# Designing a minibinder for DNA protection during starvation protein 2

The target is bacterial DNA protection during starvation protein 2.

Target sequence: MTTVNKLTVVLANSYTLYLKTHNYHWNVTGPSFKSLHDLFEVQYTELATAVDDIAERIRALDAYAPGSFSEFLKLTTLNEAKAGITAEEMLEDMIDSQTALIVSLNDALSSAQDDEDEVTAGILGERLSVHEKARWMLKASK

Starting binder sequence: QSLSDEELDAIIAMYEARVRQNGGDPDPIDLRIEFLIELAKRPFSDEEEERAAQAMEEIERKYAQ

Predicted structure:
Amino acid sequence: MTTVNKLTVVLANSYTLYLKTHNYHWNVTGPSFKSLHDLFEVQYTELATAVDDIAERIRALDAYAPGSFSEFLKLTTLNEAKAGITAEEMLEDMIDSQTALIVSLNDALSSAQDDEDEVTAGILGERLSVHEKARWMLKASK
Amino acid sequence: QSLSDEELDAIIAMYEARVRQNGGDPDPIDLRIEFLIELAKRPFSDEEEERAAQAMEEIERKYAQ
């Protein structure tokens, strides 16, 4: 797959993770409500700026950036948010989702490096660092 | 703007003070999450992540009952 196609999957995954994280921010319950509510907010807030960076890179490569729910659902490798689950189950699902996104970032990074596209590789490397740390924080919150 | 050594030291000290004041509560998960949120306000390196992880474990062990 071309670098643009892999960036498009990363965009879909980032929006899916954004909505999932925002949804868990709304719906988390239990004795750790306040702290998890705040943690999820930190993470989806960061994602909101990231999706713009990714979409604009797709545009800079002269390609269409998808922007509909139906397009994202066809492209994403993440599962959508799960209803009626516990805070612990939300954390487990978030860790799995970060892992799936990290896989798609590594795949896109490999393609950008093969294409000698240093600008795209730089963006993806920065995203990898952020998501690996976000996953570590989720693991540390169990 | 990335995390400085002084900021990391201050965040770790704040976490220790909060854990100590909690009277050795065997499940300080909310305090841990608050610490992680403070840490994440700025980018941090792998070395700073390791320092933070080690500090959490040491502090939590020190005040465990």

All structures here are predicted, and every outcome comes from scoring their interfaces, not from measurement.

## Helix 2 and the loop that follows it

Q: What happens when the binder's helix 2 takes Asp30 to Asn and Glu34 to Asp?

A: The pair underperforms in silico, so the starting design remains the parent sequence. Asp30 hydrogen-bonds to target Ser32 and Ser35. Asn30 keeps Ser32 and reaches the backbone of target Pro31, while Asp34 takes over the bond to Ser35. These contacts do not explain the decline.

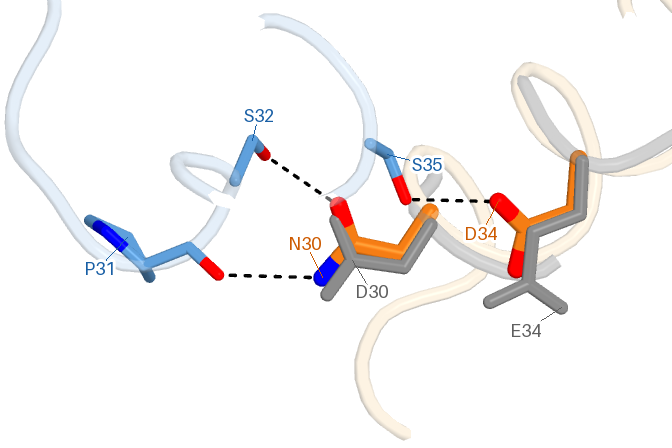
Asp30 to Asn and Glu34 to Asp, with old side chains in gray, new ones in orange, and target Pro31, Ser32 and Ser35 in blue. Only one of the repeated predictions is pictured each time, with dashes for its possible hydrogen bonds; a bond that most other predictions lack is treated as absent in the text.

Q: How does Phe44 to Ile in the loop fare alongside Ala53 to Asp in helix 3?

A: This step is predicted to weaken binding greatly and is dropped. In the parent, Phe44 rests against target Lys133 and Trp136, and Ala53 grazes that tryptophan. The variant cannot be placed reliably on the target. Losing the broad aromatic ring may matter, but neither replacement is tested alone.

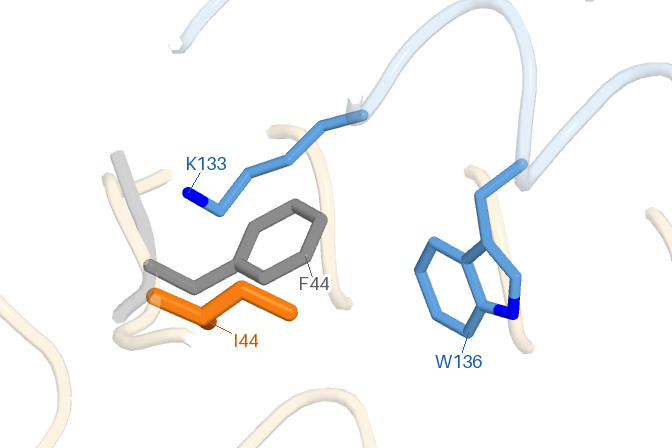
Phe44 to Ile beside target Lys133 and Trp136.

Q: What does Ile37 to Val, in helix 2, do on its own?

A: It outperforms the parent in silico and is carried forward. Valine is one carbon smaller yet still lies against target Asp38 and Leu39, and binder Phe44 gains contact with target Met137. The smaller branched side chain may let the binder settle more snugly.

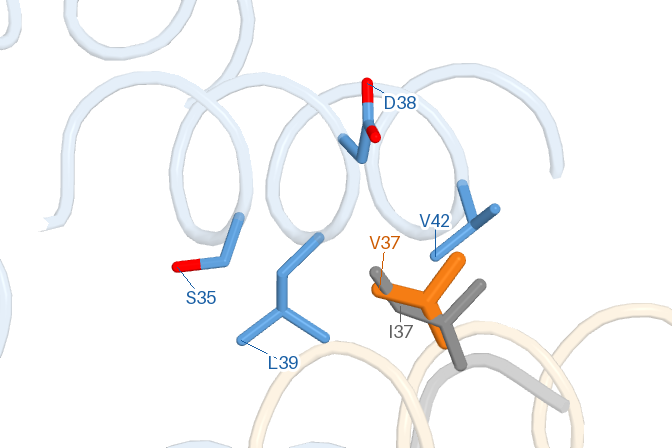
Ile37 to Val among target Ser35, Asp38, Leu39 and Val42.

Q: What follows from combining Ile29 to Arg, Asp30 to Asn and Glu34 to Asp in helix 2 with Ala53 to Asp in helix 3?

A: The combination is superior by the score, and all four replacements enter the parent sequence. Ile29 touches target Ser141, whereas the long, positive Arg29 also reaches target Lys142 and forms a salt bridge with Glu88. Asn30 hydrogen-bonds to target Ser32 and the Pro31 backbone, and its own backbone bonds to Ser35, as does Asp34. Asp53 keeps alanine's contact with target Trp136 and adds a hydrogen bond.

Three of these replacements appeared in unsuccessful steps, so context seems to matter. The salt bridge is a plausible contributor, but this step cannot assign credit.

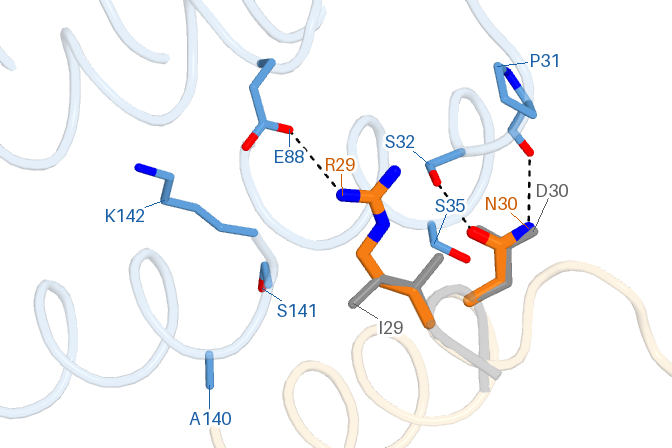
Asp30 to Asn and Ile29 to Arg near target Pro31, Ser32, Ser35, Glu88, Ser141 and Lys142.

## Helix 3 and the middle of helix 2

Q: How does the design respond to Met56 to Val in helix 3?

A: It is about level by the score, and Met56 stays. Methionine reaches target Trp136, while the shorter valine makes no lasting contact. This particular contact therefore seems to contribute little.

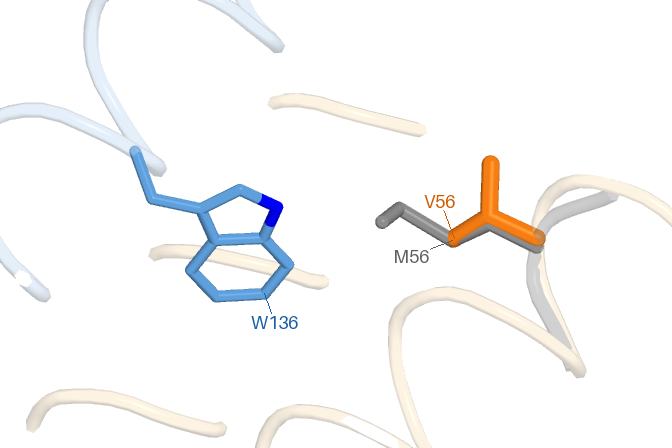
Met56 to Val with target Trp136.

Q: What is the effect of Ile33 to Arg in helix 2 together with Ala52 to Ser in helix 3?

A: The variant is far inferior by the score and is discarded. No dependable bound arrangement emerges. In the parent, Ile33 nestles among target Ser35, Leu36, Leu39 and Ser141, while Ala52 only brushes target Trp136. A long, charged arginine probably suits that leucine-lined patch poorly, although the serine may share the blame.

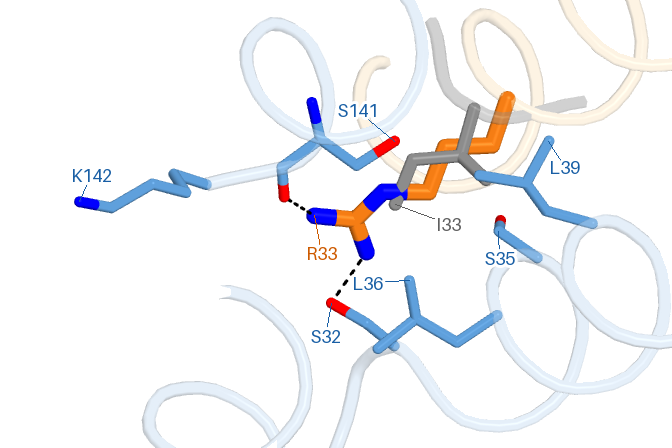
Ile33 to Arg among target Ser35, Leu36, Leu39 and Ser141.

Q: What if helix 3 trades two acidic side chains, through Asp46 to Asn and Glu49 to Ile?

A: Weaker binding is predicted, so both acids stay. The salt bridge from Asp46 to target Lys133 gives way to a hydrogen bond from Asn46 to target Ser129. Ile49 touches Lys133 as well as target Trp136, and the binder's Phe44 backbone bonds to Lys133, but its Met56 leaves Trp136. The added contacts may not repay the loss of negative charge near the lysine.

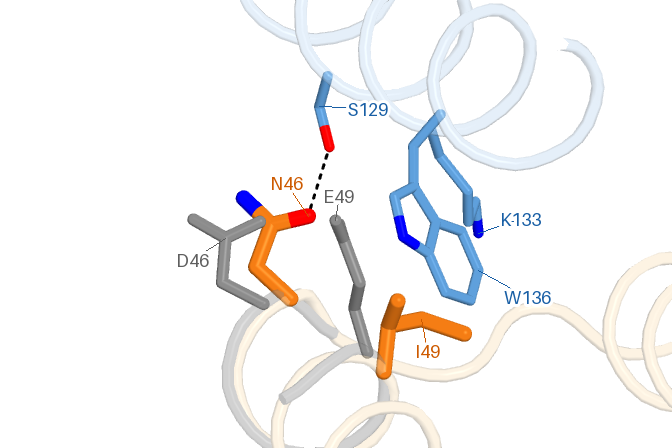
Glu49 to Ile and Asp46 to Asn beside target Ser129, Lys133 and Trp136.

## Along the face of helix 2

Q: Where do Arg29 to Leu in helix 2 and Ala52 to Ser in helix 3 leave the design?

A: It underperforms by a wide margin in silico, and the parent sequence stands. The binder's placement becomes uncertain. Leucine cannot reproduce arginine's salt bridge with target Glu88, but earlier designs docked with uncharged Ile29, so that loss may be only part of the story. Ser52, at the edge of target Trp136, has now appeared in two large declines without being isolated.

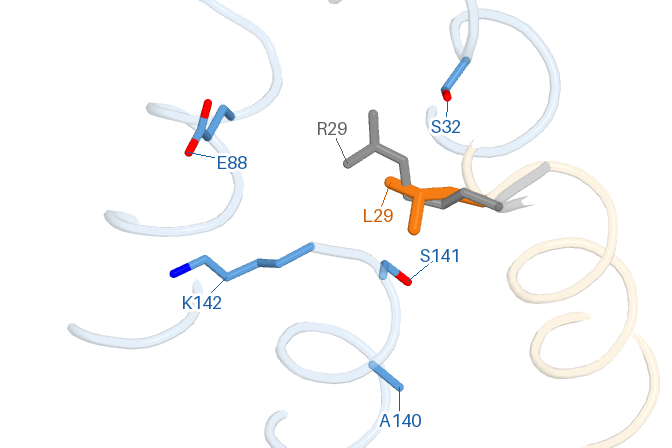
Arg29 to Leu near target Glu88, Ser141 and Lys142.

Q: How does helix 2 take Arg32 to Glu, Ile33 to Gln, Val37 to Leu and Ala40 to Gly all at once?

A: The set is predicted to weaken binding sharply and is not kept. In the parent, Arg32 bonds to the backbone of target Ala140, Ile33 and Val37 cover the area around target Leu39, and Ala40 meets target Met137. The step reverses a charge, makes a nonpolar contact polar and reshapes two others. With no trustworthy complex to inspect, their effects cannot be separated.

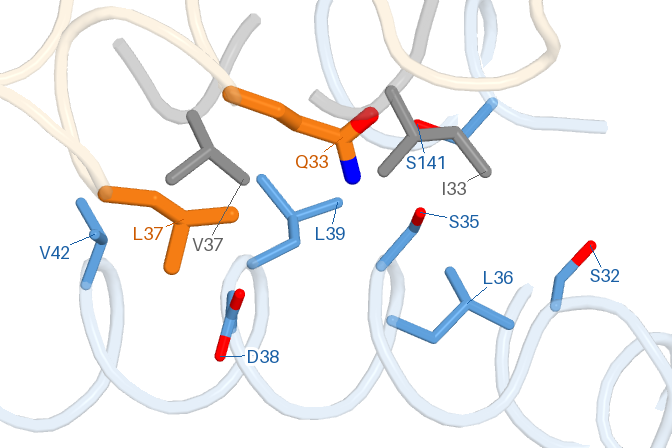
Ile33 to Gln and Val37 to Leu, overlaid on the parent's pose, with target Ser35, Leu36, Asp38 and Leu39.

Q: What comes of Arg29 to Ile, Asp34 to Ser and Val37 to Tyr in helix 2, plus Phe44 to Asp in the loop?

A: By the score this variant is much inferior, and it is set aside. Its position on the target is unresolved. It removes the side chains that pair with target Glu88 and Ser35, puts a bulky ring where a smaller residue had helped, and swaps the aromatic partner of target Trp136 and Met137 for an acid. Any of these could contribute.

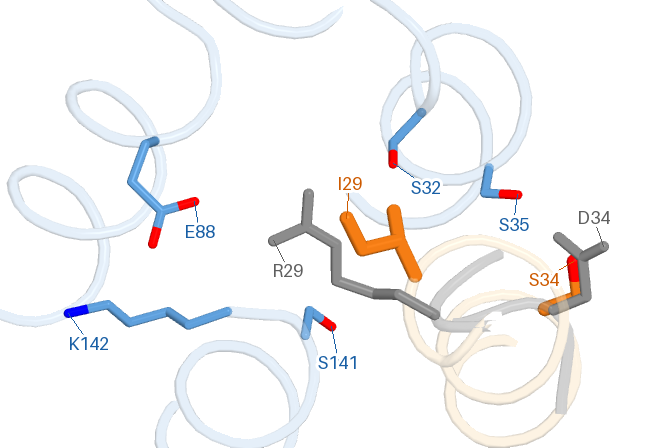
Arg29 to Ile and Asp34 to Ser, overlaid on the parent's pose, with target Ser35, Glu88 and Ser141.

## The Trp136 patch and the target's C-terminal end

Q: How do Met14 to Val and Arg18 to Asn in helix 1 fare with Phe44 to Ile in the loop and Glu49 to Ile in helix 3?

A: Together they underperform in silico, and none is retained. The helix 1 positions have no stable target contact before or after. Ile44 touches target Lys133 and bonds to it through the backbone, but lacks phenylalanine's reach to target Trp136 and Met137. The binder also loses the Asp46 salt bridge and the Met56 contact. These losses apparently outweigh new contacts from Ile49, Ala40 and Ala52 to target Lys133, Val42 and Trp136, respectively.

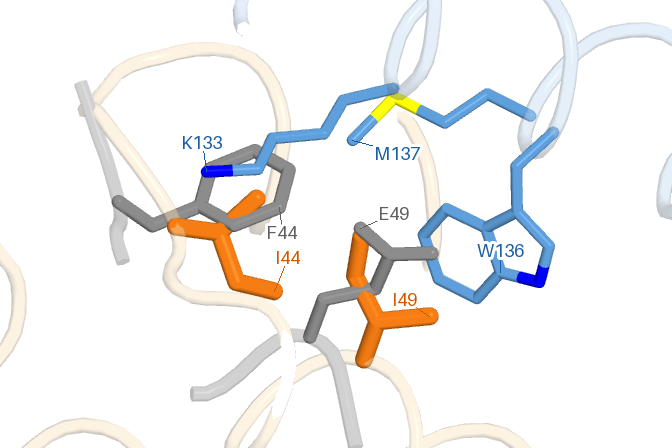
Phe44 to Ile and Glu49 to Ile beside target Lys133, Trp136 and Met137.

Q: What does the single replacement Arg29 to Gln do in helix 2?

A: It is predicted to weaken binding, so Arg29 remains. Glutamine hydrogen-bonds to the backbone of target Lys142 but gives up the salt bridge with target Glu88 and the packing against Ser141 and Lys142. This isolated change suggests that arginine's charge and reach matter more than polarity alone.

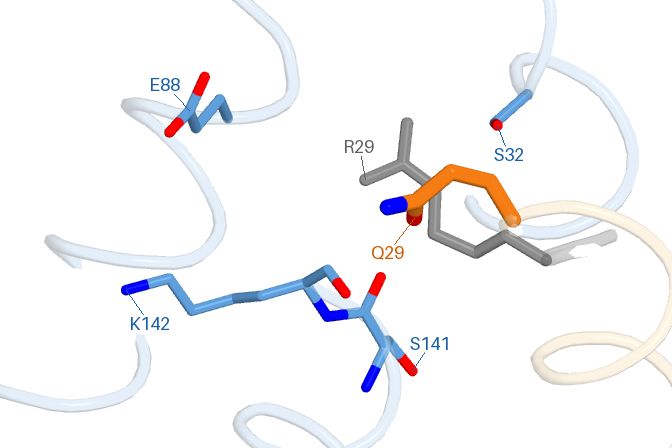
Arg29 to Gln with target Ser32, Glu88, Ser141 and Lys142.

Q: What is the result of Ile33 to Val and Leu36 to Phe in helix 2, Ser45 to Asp in the loop and Glu49 to Lys in helix 3?

A: The variant underperforms heavily in silico and is dropped. It has no convincing docked position. The parent's Leu36 fits against target Trp136, Met137 and Ala140, where phenylalanine may be too large. Val33 may underfill its patch, and Lys49 could repel target Lys133, which Ser45 only skims. None of these explanations is tested separately.

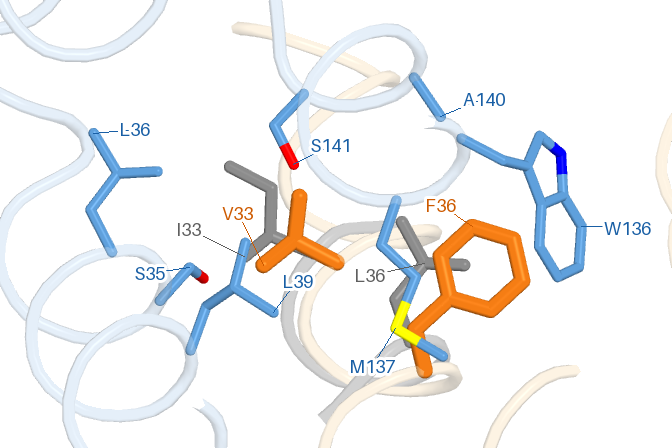
Binder Ile33 to Val and Leu36 to Phe among target Leu36, Leu39, Trp136, Met137 and Ala140.

Q: How do Asp27 to His and Arg32 to Phe, early in helix 2, compare with the parent sequence?

A: Much weaker binding is predicted, and the parent is unchanged. The variant finds no reliable seat on the target. Asp27 makes only glancing contact with target Pro31 and Ser32, while Arg32 donates a hydrogen bond to the backbone of target Ala140. A phenylalanine side chain cannot make that bond, a plausible cost, though His27 may also matter.

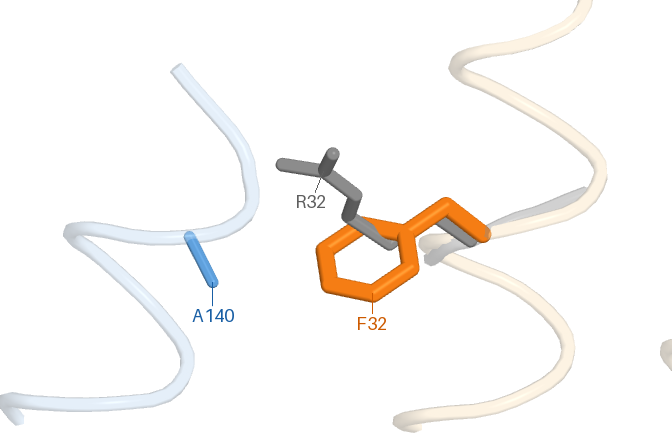
Arg32 to Phe beside target Ala140.

## The rim of the interface and positions beyond it

Q: What happens with Ser2 to Arg, in the binder's N-terminal loop, and Glu49 to Ile in helix 3?

A: The pair is far inferior by the score and is not adopted. Position 2 holds no steady target contact in either form. Ile49 again adds target Lys133 to the Trp136 contact that glutamate makes, while the binder's Phe44 backbone bonds to Lys133 and its Met56 loses Trp136. Similar shifts accompanied milder declines earlier, so they do not explain the size of this one.

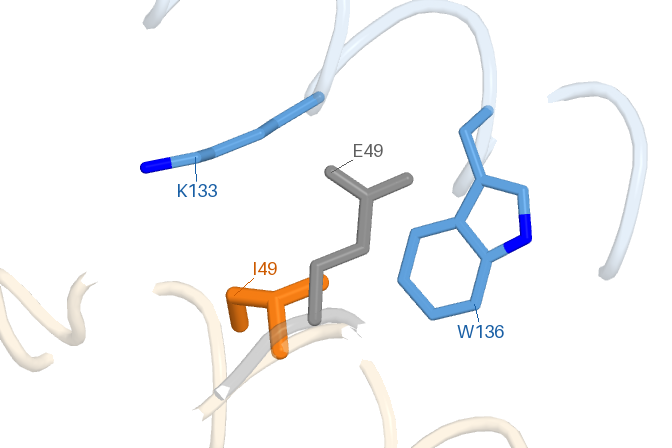
Glu49 to Ile with target Lys133 and Trp136.

Q: What do Pro28 to Thr in helix 2 and Glu48 to His in helix 3 bring?

A: They are predicted to strengthen binding, and both join the parent sequence. Neither position engages the target consistently before or after, so contacts offer no explanation. An indirect effect on helix shape or surface charge is possible.

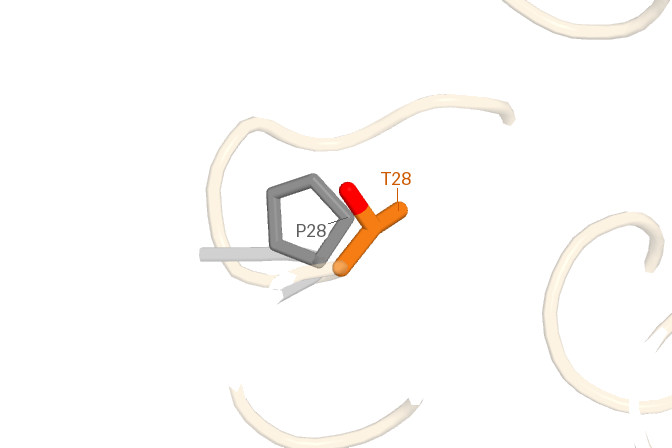
Pro28 to Thr, with no target residue near enough to be drawn.

Q: How does this parent respond to Pro26 to Asp in helix 2 and Glu49 to Ile in helix 3?

A: The variant is inferior by the score and is left behind. Neither residue at position 26 keeps contact with the target. Ile49 lies against target Lys133 and Trp136, while binder Phe44 stops packing against both and Met56 loses Trp136. The binder gains a Phe44 backbone bond to Lys133 and contacts from Ala40 and Lys41 to target Val42. Isoleucine may be displacing its neighbours, although it is never tried alone.

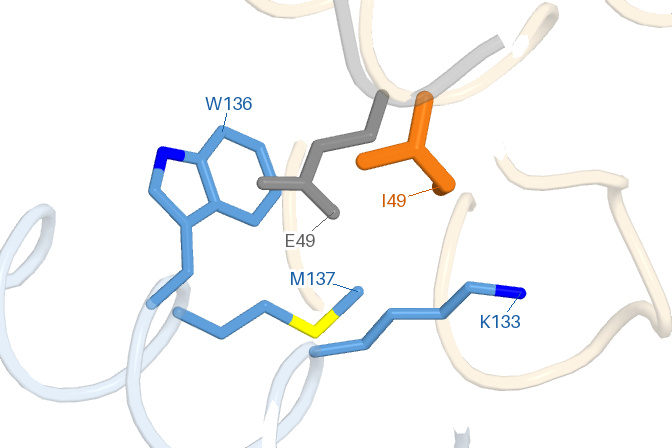
Glu49 to Ile near target Lys133, Trp136 and Met137.

Q: What does Ala40 to Gly, late in helix 2, do by itself?

A: Predicted binding is essentially unchanged, and Ala40 stays. Alanine's methyl group meets target Met137, whereas glycine only brushes Met137 and Val42. The methyl seems dispensable, which suggests that Gly40 alone did not cause the large decline when it appeared earlier.

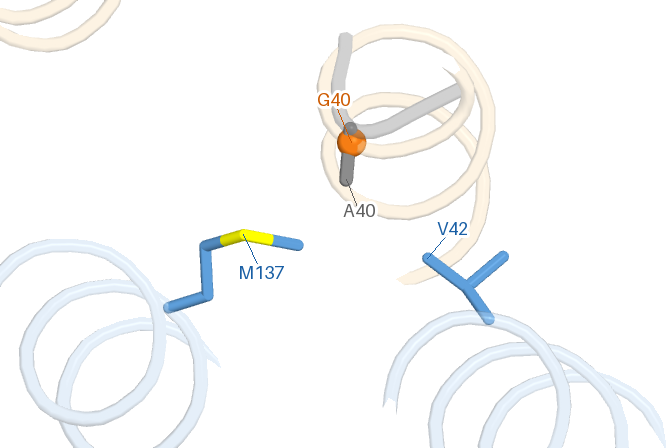
Ala40 to Gly beside target Val42 and Met137.

## The whole interface

The best design overall carries Pro28 to Thr, Ile29 to Arg, Asp30 to Asn, Glu34 to Asp, Ile37 to Val, Glu48 to His and Ala53 to Asp. It far outperforms the starting design in silico, and its interface is predicted with confidence.

Final binder sequence: QSLSDEELDAIIAMYEARVRQNGGDPDTRNLRIDFLVELAKRPFSDEHEERADQAMEEIERKYAQ

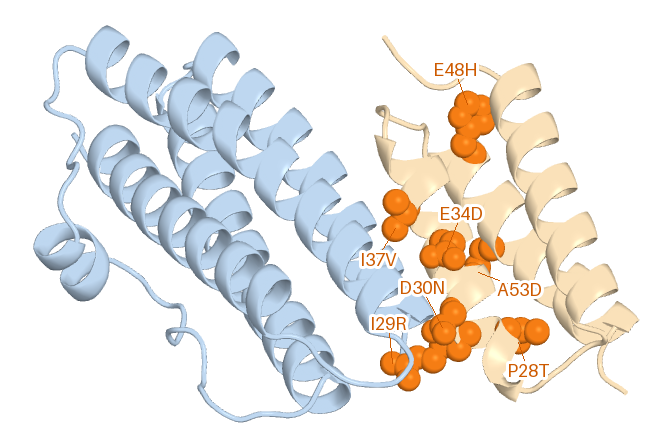
The final complex, with the target in pale blue, the binder in pale orange and side chains that differ from the start as orange spheres.

The predictions favor a closely fitted nonpolar centre. Binder Ile33 and a compact Val37 cover the area around target Leu39, while binder Leu36, Leu39 and aromatic Phe44 gather around target Trp136. Binder positions 40 and 56 tolerate smaller side chains.

Around this centre, they favor matched polar partners. The clearest case is a long, positive Arg29 facing target Glu88. Combined replacements also support Arg32 at the target's Ala140 backbone, acidic Asp46 opposite target Lys133, and Glu49 beside target Trp136. Short hydrogen-bonding side chains at binder positions 30, 34 and 53 serve target Ser32, Ser35 and Trp136, though their individual value is unresolved.

The predictions argue against removing the charge at binder position 29. Less directly, they disfavor charged or polar residues at 33, bulky rings at 32, 36 or 37, loss of the ring at 44, isoleucine at 49 and serine at 52.